# Mutations at the interface of a minibinder and a MarR family regulator

The target was a DNA-binding MarR family transcriptional regulator from Pseudomonadota.

Target sequence: MTSTSTFPTVLRELLRTHQAFLAYAATHVHTLDLTLPQYDIIITLGDTPGMTFKKLGEKTLITKGTLTGVISRLEDKGLVQRVASETDGRSQIVRLTATGEALYERTFPEHLVFINRIFNDYSPEDVENLESALLRLHETVTTLRSNGSGKLADETDE

Starting binder: MLSEEEKKEKLEIFKKILFEAFVKEVKKNNPDISPAELKRRFKRLIRIVERYFNRNGGNFSFLLF

Here is the predicted structure of the unmutated complex.
Amino acid sequence: MTSTSTFPTVLRELLRTHQAFLAYAATHVHTLDLTLPQYDIIITLGDTPGMTFKKLGEKTLITKGTLTGVISRLEDKGLVQRVASETDGRSQIVRLTATGEALYERTFPEHLVFINRIFNDYSPEDVENLESALLRLHETVTTLRSNGSGKLADETDE
Amino acid sequence: MLSEEEKKEKLEIFKKILFEAFVKEVKKNNPDISPAELKRRFKRLIRIVERYFNRNGGNFSFLLF
């Protein structure tokens, strides 16, 4: 396999980088006695009044198949709570408890600093170039997916 | 919705907390780092935080995921 007409190696490296990033982030999250999906929920809810399960699933990067289980475990830890939605009595709002909010406030700045170490040897231009390349690739893939499924899924709300 | 003054105050509080965490981390491996070099390194991080904070309507929750 060469750089000719075959599947480009950039996609392989994208997937490898994603896996490496998750493993790195998890090392700090583990010291908090949390799993990465649990912490993802905490930081997504942090500094918000809470949100529905649907909105939470849209904003997190974990798979929807694990969301209910992750929320239940966080409830068992006393870090989140469910309340009935005022606008739709059948939907529930998930929000941080006081203990969960305190944990978010205590840990999130340190977590950002921990993640930032990844870029210690990068110049601002290096980071900007990387981000631009990823955004362009994301737009290309998204556009191609919409064109291929636009005739089949053009009824989406947006 | 936060006013522009409320967003500004919220960001300044977060920046102070973030700076304290940043200094602790950097000094673990470089205890003699000058204040000027600390500020230079922090400027890179805070530029990212400010961009995303403003882009997300005064919310920090989307900085990493």

All structures and binding effects described here were computed rather than measured.

## The helical face of the binder

The first variant combined E25V and L45H. Binder E25, in helix 1, had lain against target V113 and formed a salt bridge with target R117, while binder L45, in helix 2, had rested on target N116. Predicted target affinity was far lower than that of the starting design, which remained the incumbent, or best design so far. No reliable pose emerged. Losing a charge pair and making a hydrophobic site more polar could each have contributed.

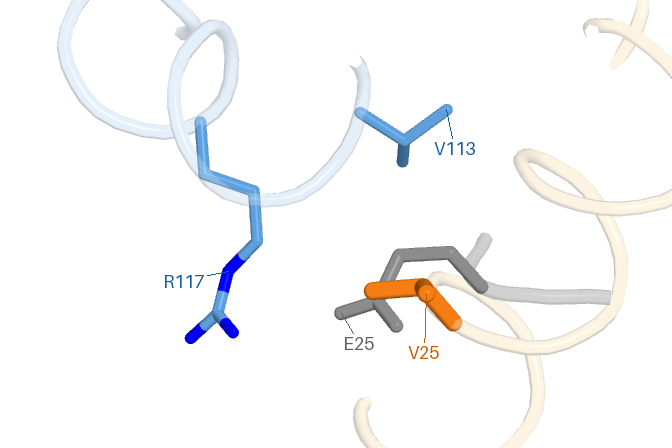
E25V beside target V113 and R117, with the old side chain gray, the new one orange and target residues blue. The close-ups each come from a single predicted structure, whose polar contacts are dashed; the text follows the consensus of the predictions, so the two can differ.

E25N altered the same salt-bridging position, alongside R47Y at a helix 2 site with no stable target contact. The mutations were predicted to spare affinity, and the incumbent stayed. Binder N25 kept the contact with target V113 without the bridge, and binder Y47 hydrogen-bonded to target E128. The bridge thus seemed dispensable, although new contacts may have masked its loss.

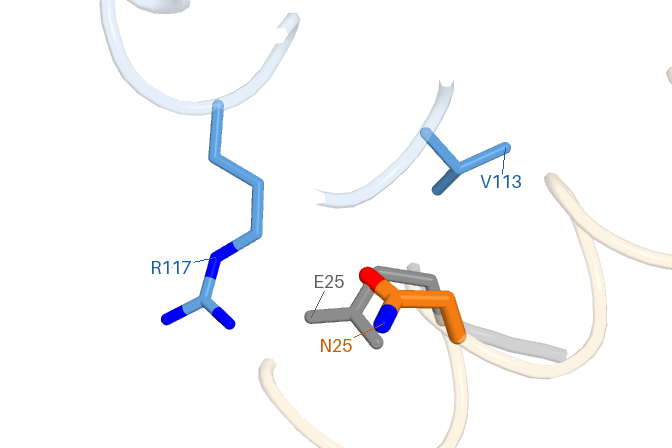
E25N with target V113 and R117.

A21G and F22L changed neighbours in helix 1 that had touched target E110 and V113, respectively. Modelled engagement of the target waned, and the pair was dropped. Binder L22 still reached target V113, but G21 only grazed the surface. Glycine removes a packing methyl group and tends to destabilize helices, which offered a plausible explanation.

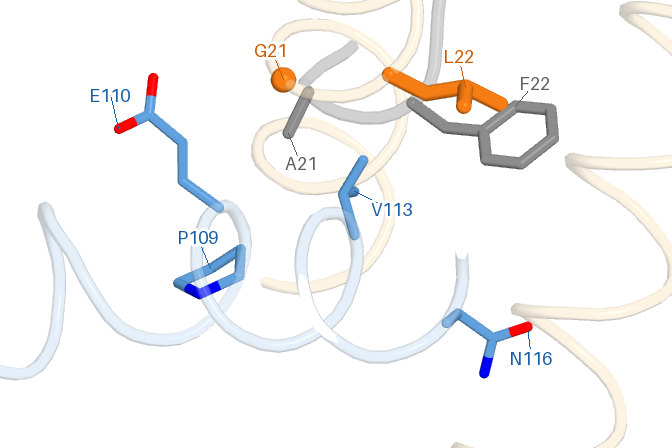
A21G and F22L with target P109, E110, V113 and N116.

R44E and L45Q both fell in helix 2, where binder R44 had hydrogen-bonded to the backbone of target Y122 and L45 had met target N116. This variant had far lower predicted affinity than the incumbent and was discarded. Its pose was too uncertain to interpret. Both variants with a polar residue at binder position 45 had now fared badly, suggesting a need for hydrophobicity there, though neither isolated the change.

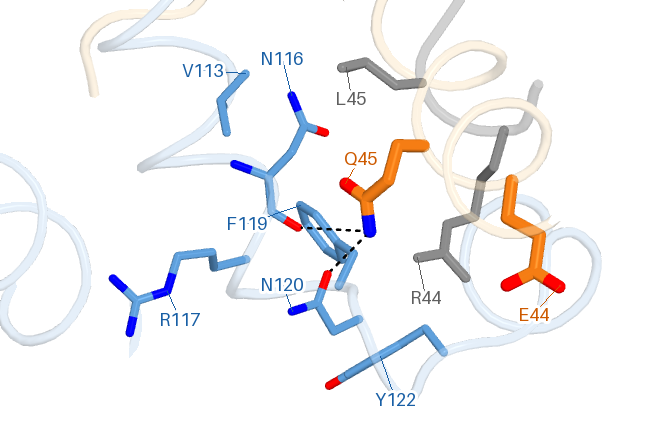
R44E and L45Q with target V113, N116, R117, F119, N120 and Y122.

I17K replaced a helix 1 residue lying on target P109, and I46A shortened a helix 2 residue with no persistent target contact. The mutations boosted predicted affinity, and the variant became the incumbent. Binder K17 still lay on target P109, presumably through its aliphatic stem, while A46 remained out of contact. The contacts did not explain the gain.

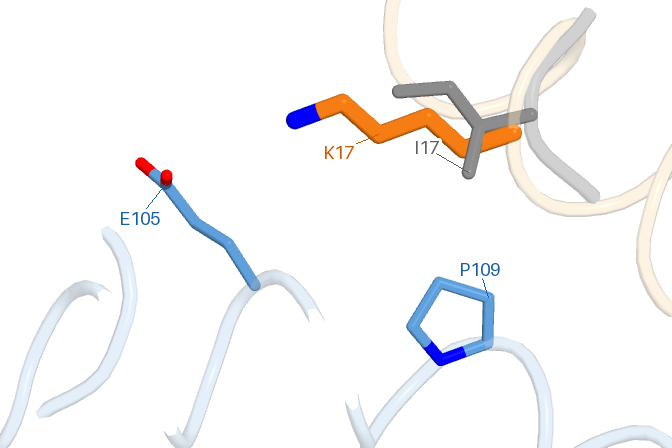
I17K with target E105 and P109.

F14L and L18F exchanged the side chains of two helix 1 residues. Binder F14 had covered target F108, P109 and L112, and L18 had shared the latter two. Computed engagement waned sharply, so the incumbent was retained. No dependable pose was found. Since the composition was unchanged, this hydrophobic patch apparently depended on where the ring and the leucine sat.

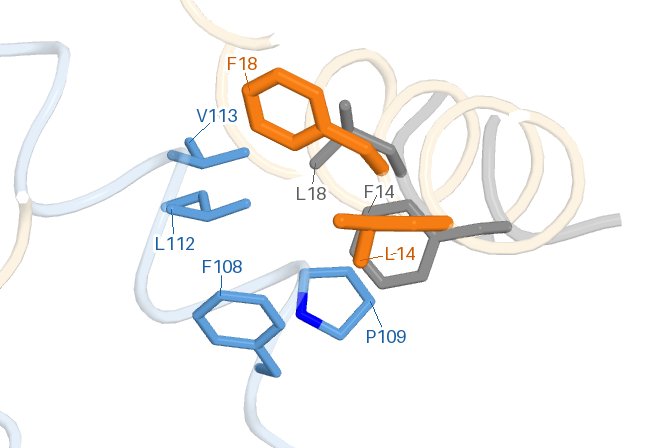
F14L and L18F with target F108, P109, L112 and V113.

The next variant paired L18I, at the leucine touching target P109 and L112, with L45F, at the leucine touching target N116. Its predicted affinity was lower than the incumbent's, and it was set aside. Binder I18 lost target L112, whereas F45 spread across target L112, V113 and N116. The β-branched isoleucine may have fitted poorly, or the ring may have crowded the interface.

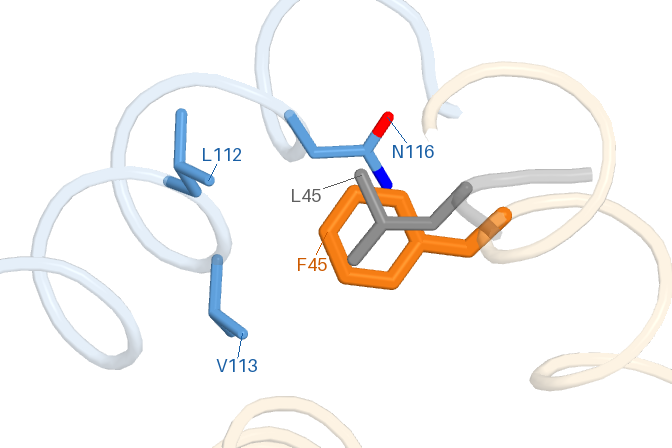
L45F with target L112, V113 and N116.

## The C-terminal loop

L18T revisited the binder leucine over target P109 and L112, while L64V shortened a loop residue that sat against target I43 and H111 in the incumbent. The mutations compromised predicted affinity and were not kept. Binder T18 merely brushed target P109 and V113, and V64 only skimmed target F21. Both shorter side chains probably lacked the reach of leucine.

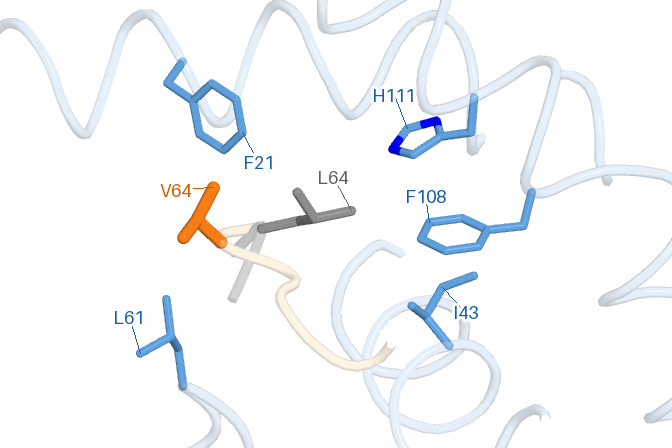
L64V with target F21, I43, L61, F108 and H111.

N59R and F65V also lay in the loop. Binder N59 had only grazed target D47, and F65 had nestled against target L22, L36 and D40. Modelled engagement persisted essentially unchanged, leaving the incumbent in place. Binder R59 leaned on target D47 but approached the like charge of target K59, and V65 retained target L36 and D40. A smaller hydrophobic terminus seemed tolerable, unless gains and losses had cancelled.

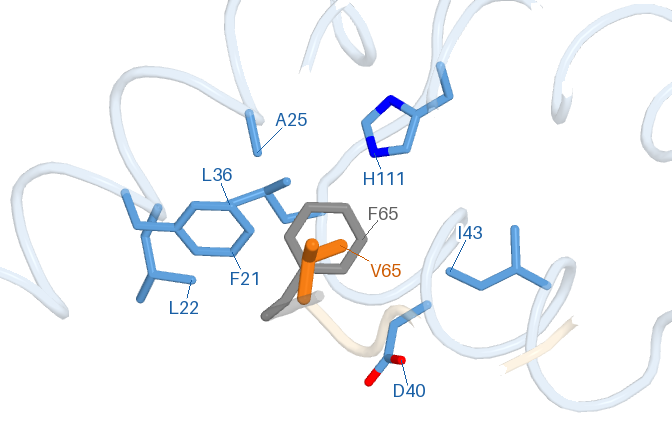
F65V with target F21, L22, A25, L36, D40, I43 and H111.

## The margins of the interface

E25D shortened the binder acid that contacted target V113 and R117, and R44N replaced the arginine bonded to the backbone of target Y122. The variant had higher predicted affinity and succeeded the incumbent. Binder D25 preserved both the packing and the salt bridge, while N44 gave up the hydrogen bond and barely reached target P124. The shorter, less flexible acid may have paired more economically, but the credit could not be divided between the mutations.

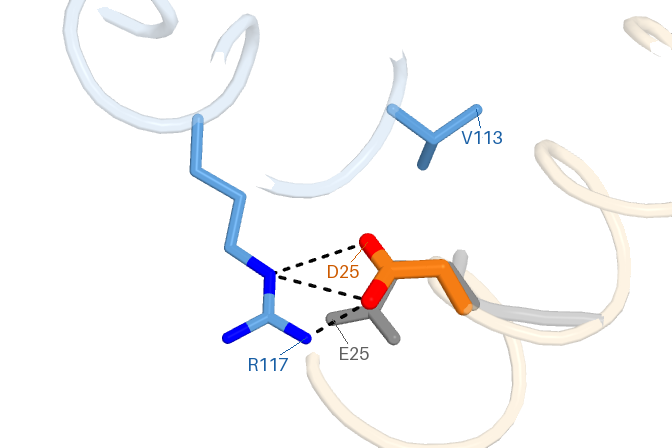
E25D with target V113 and R117.

N29K changed a helix 1 residue in slight contact with target R117, and F62G removed a loop ring that had no consistent target contact in the incumbent. The mutations boosted computed affinity, and both were carried forward. Neither new residue made substantial contact. However, binder N59 now settled on target D47 and T48, and binder S61 hydrogen-bonded to the backbone of target T44. Glycine may have freed the loop to seat more closely.

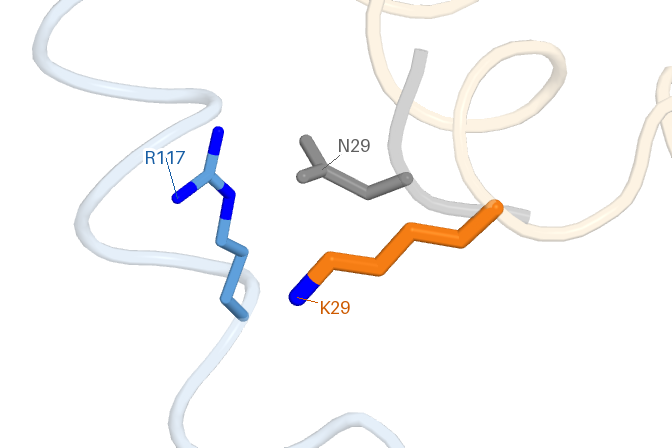
N29K with target R117.

E12D affected a helix 1 position without lasting target contact, and L63M a loop residue resting on target L112. Predicted engagement persisted at about the same level, and neither mutation was adopted. Binder D12 stayed clear of the target and M63 retained target L112, consistent with methionine serving as a flexible hydrophobic substitute.

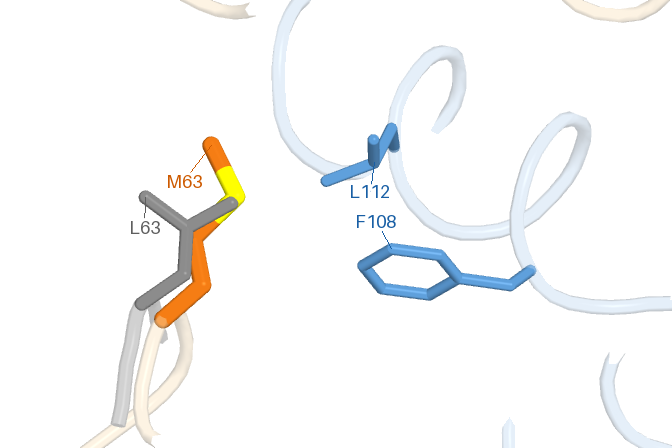
L63M with target F108 and L112.

## The second helix and the loop's polar contacts

L45F, at the binder leucine against target N116, was now combined with F53M, at a helix 2 residue that lightly touched target D47. Predicted affinity was far lower than the incumbent's, and the variant was rejected. Binder F45 again spanned target L112, V113 and N116, while M53 made no regular contact. New salt bridges appeared elsewhere, but binder N59 lost target D47 and S61 lost its hydrogen bond. The ring at position 45 may have displaced the binder, or F53 may have been supporting the loop.

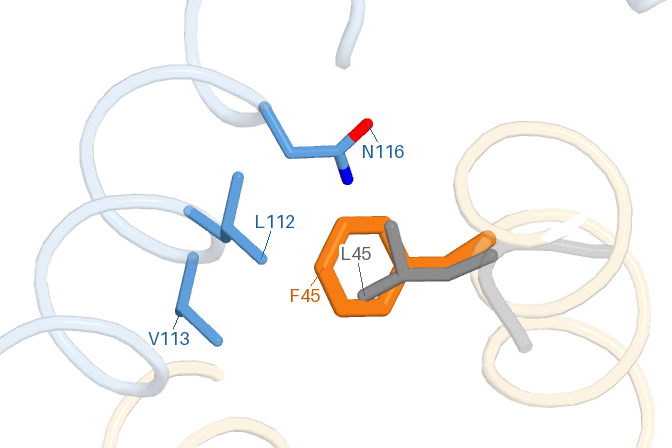
L45F with target L112, V113 and N116.

R47K altered a helix 2 residue without steady target contact, and N59H replaced the loop asparagine seated on target D47 and T48. The mutations compromised predicted affinity, so the incumbent stood. Binder K47 remained unengaged, and H59 only brushed target D47. The bulkier ring probably suited this site less well than the compact amide.

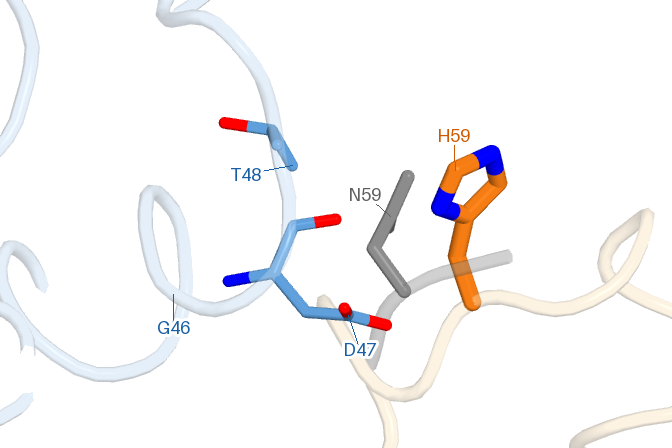
N59H with target G46, D47 and T48.

D25G removed the binder side chain contacting target V113 and R117, while N59R again replaced the residue on target D47 and T48. Modelled engagement waned, and the pair was not retained. Binder G25 lost both contacts, and R59 only skimmed target D47 and P49. N59R had appeared in a neutral variant earlier, so either the glycine was responsible or the asparagine mattered more once the loop had resettled.

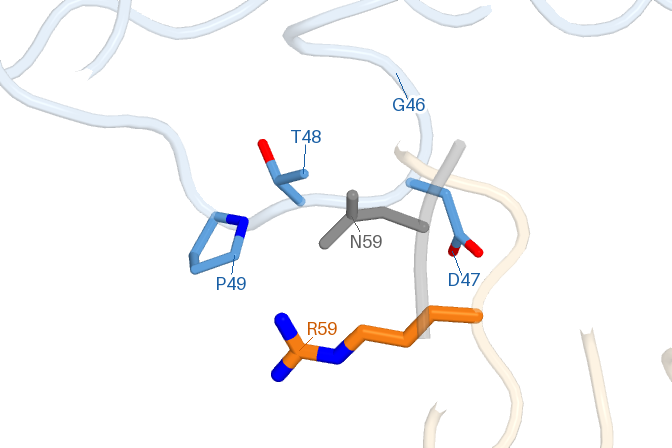
N59R with target G46, D47, T48 and P49.

A21E and S61R introduced charges where binder A21 had touched target P109 and E110, and S61 had packed against target T44 and bonded to its backbone. Predicted affinity was far lower than the incumbent's, and the variant was discarded. Binder E21 kept those contacts but placed its charge near target E110. Binder R61 hydrogen-bonded to target T44 and the backbone of target K59, while binder N59 lost target D47 and T48. Repulsion and a displaced loop were both plausible causes.

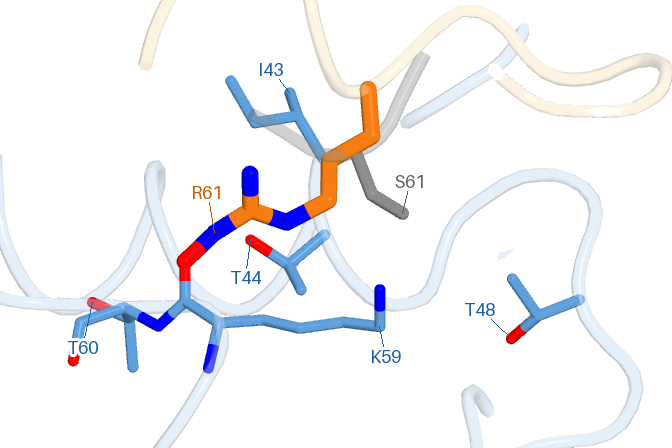
S61R with target I43, T44, T48, K59 and T60.

## What the target wants from a binder

The best design carried I17K, E25D, N29K, R44N, I46A and F62G. Its predicted affinity was far higher than that of the starting design, and its interface was modelled with confidence.

Final binder: MLSEEEKKEKLEIFKKKLFEAFVKDVKKKNPDISPAELKRRFKNLARIVERYFNRNGGNFSGLLF

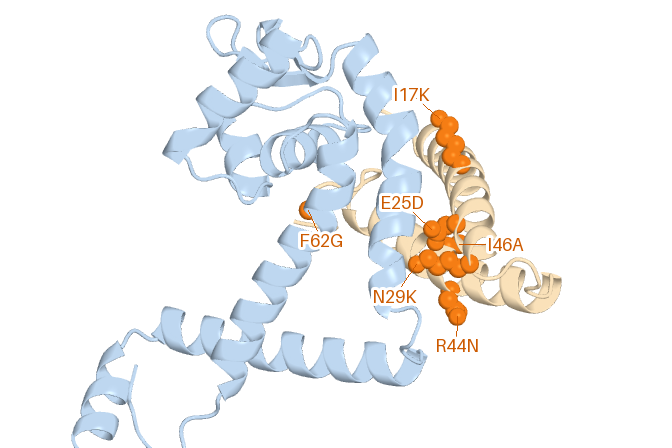
The final complex, with the target pale blue, the binder pale orange and side chains differing from the start as orange spheres.

Because mutations came in pairs, preferences at single positions remained inferences. The predictions favored a closely fitted hydrophobic core, with binder F14 and L18 over target P109 and L112, a small alanine at binder position 21 beside target E110, and leucine at position 45 against target N116. In the loop, binder F60 covered target F108, L63 and L64 met target L112, and F65 filled a largely hydrophobic site including target F21, L22, L36 and I43. Methionine at position 63 and valine at 65 appeared tolerable.

Around this core, the predictions favored binder K10 and D25 opposite target D47 and R117, compact polar residues at binder positions 59 and 61 near target T48 and T44, and glycine at 62. They disfavored exchanging binder F14 and L18, β-branched residues at 18 or 64, polar or aromatic residues at 45, glycine at 21 or 25, an acid facing target E110, and arginine at binder position 61.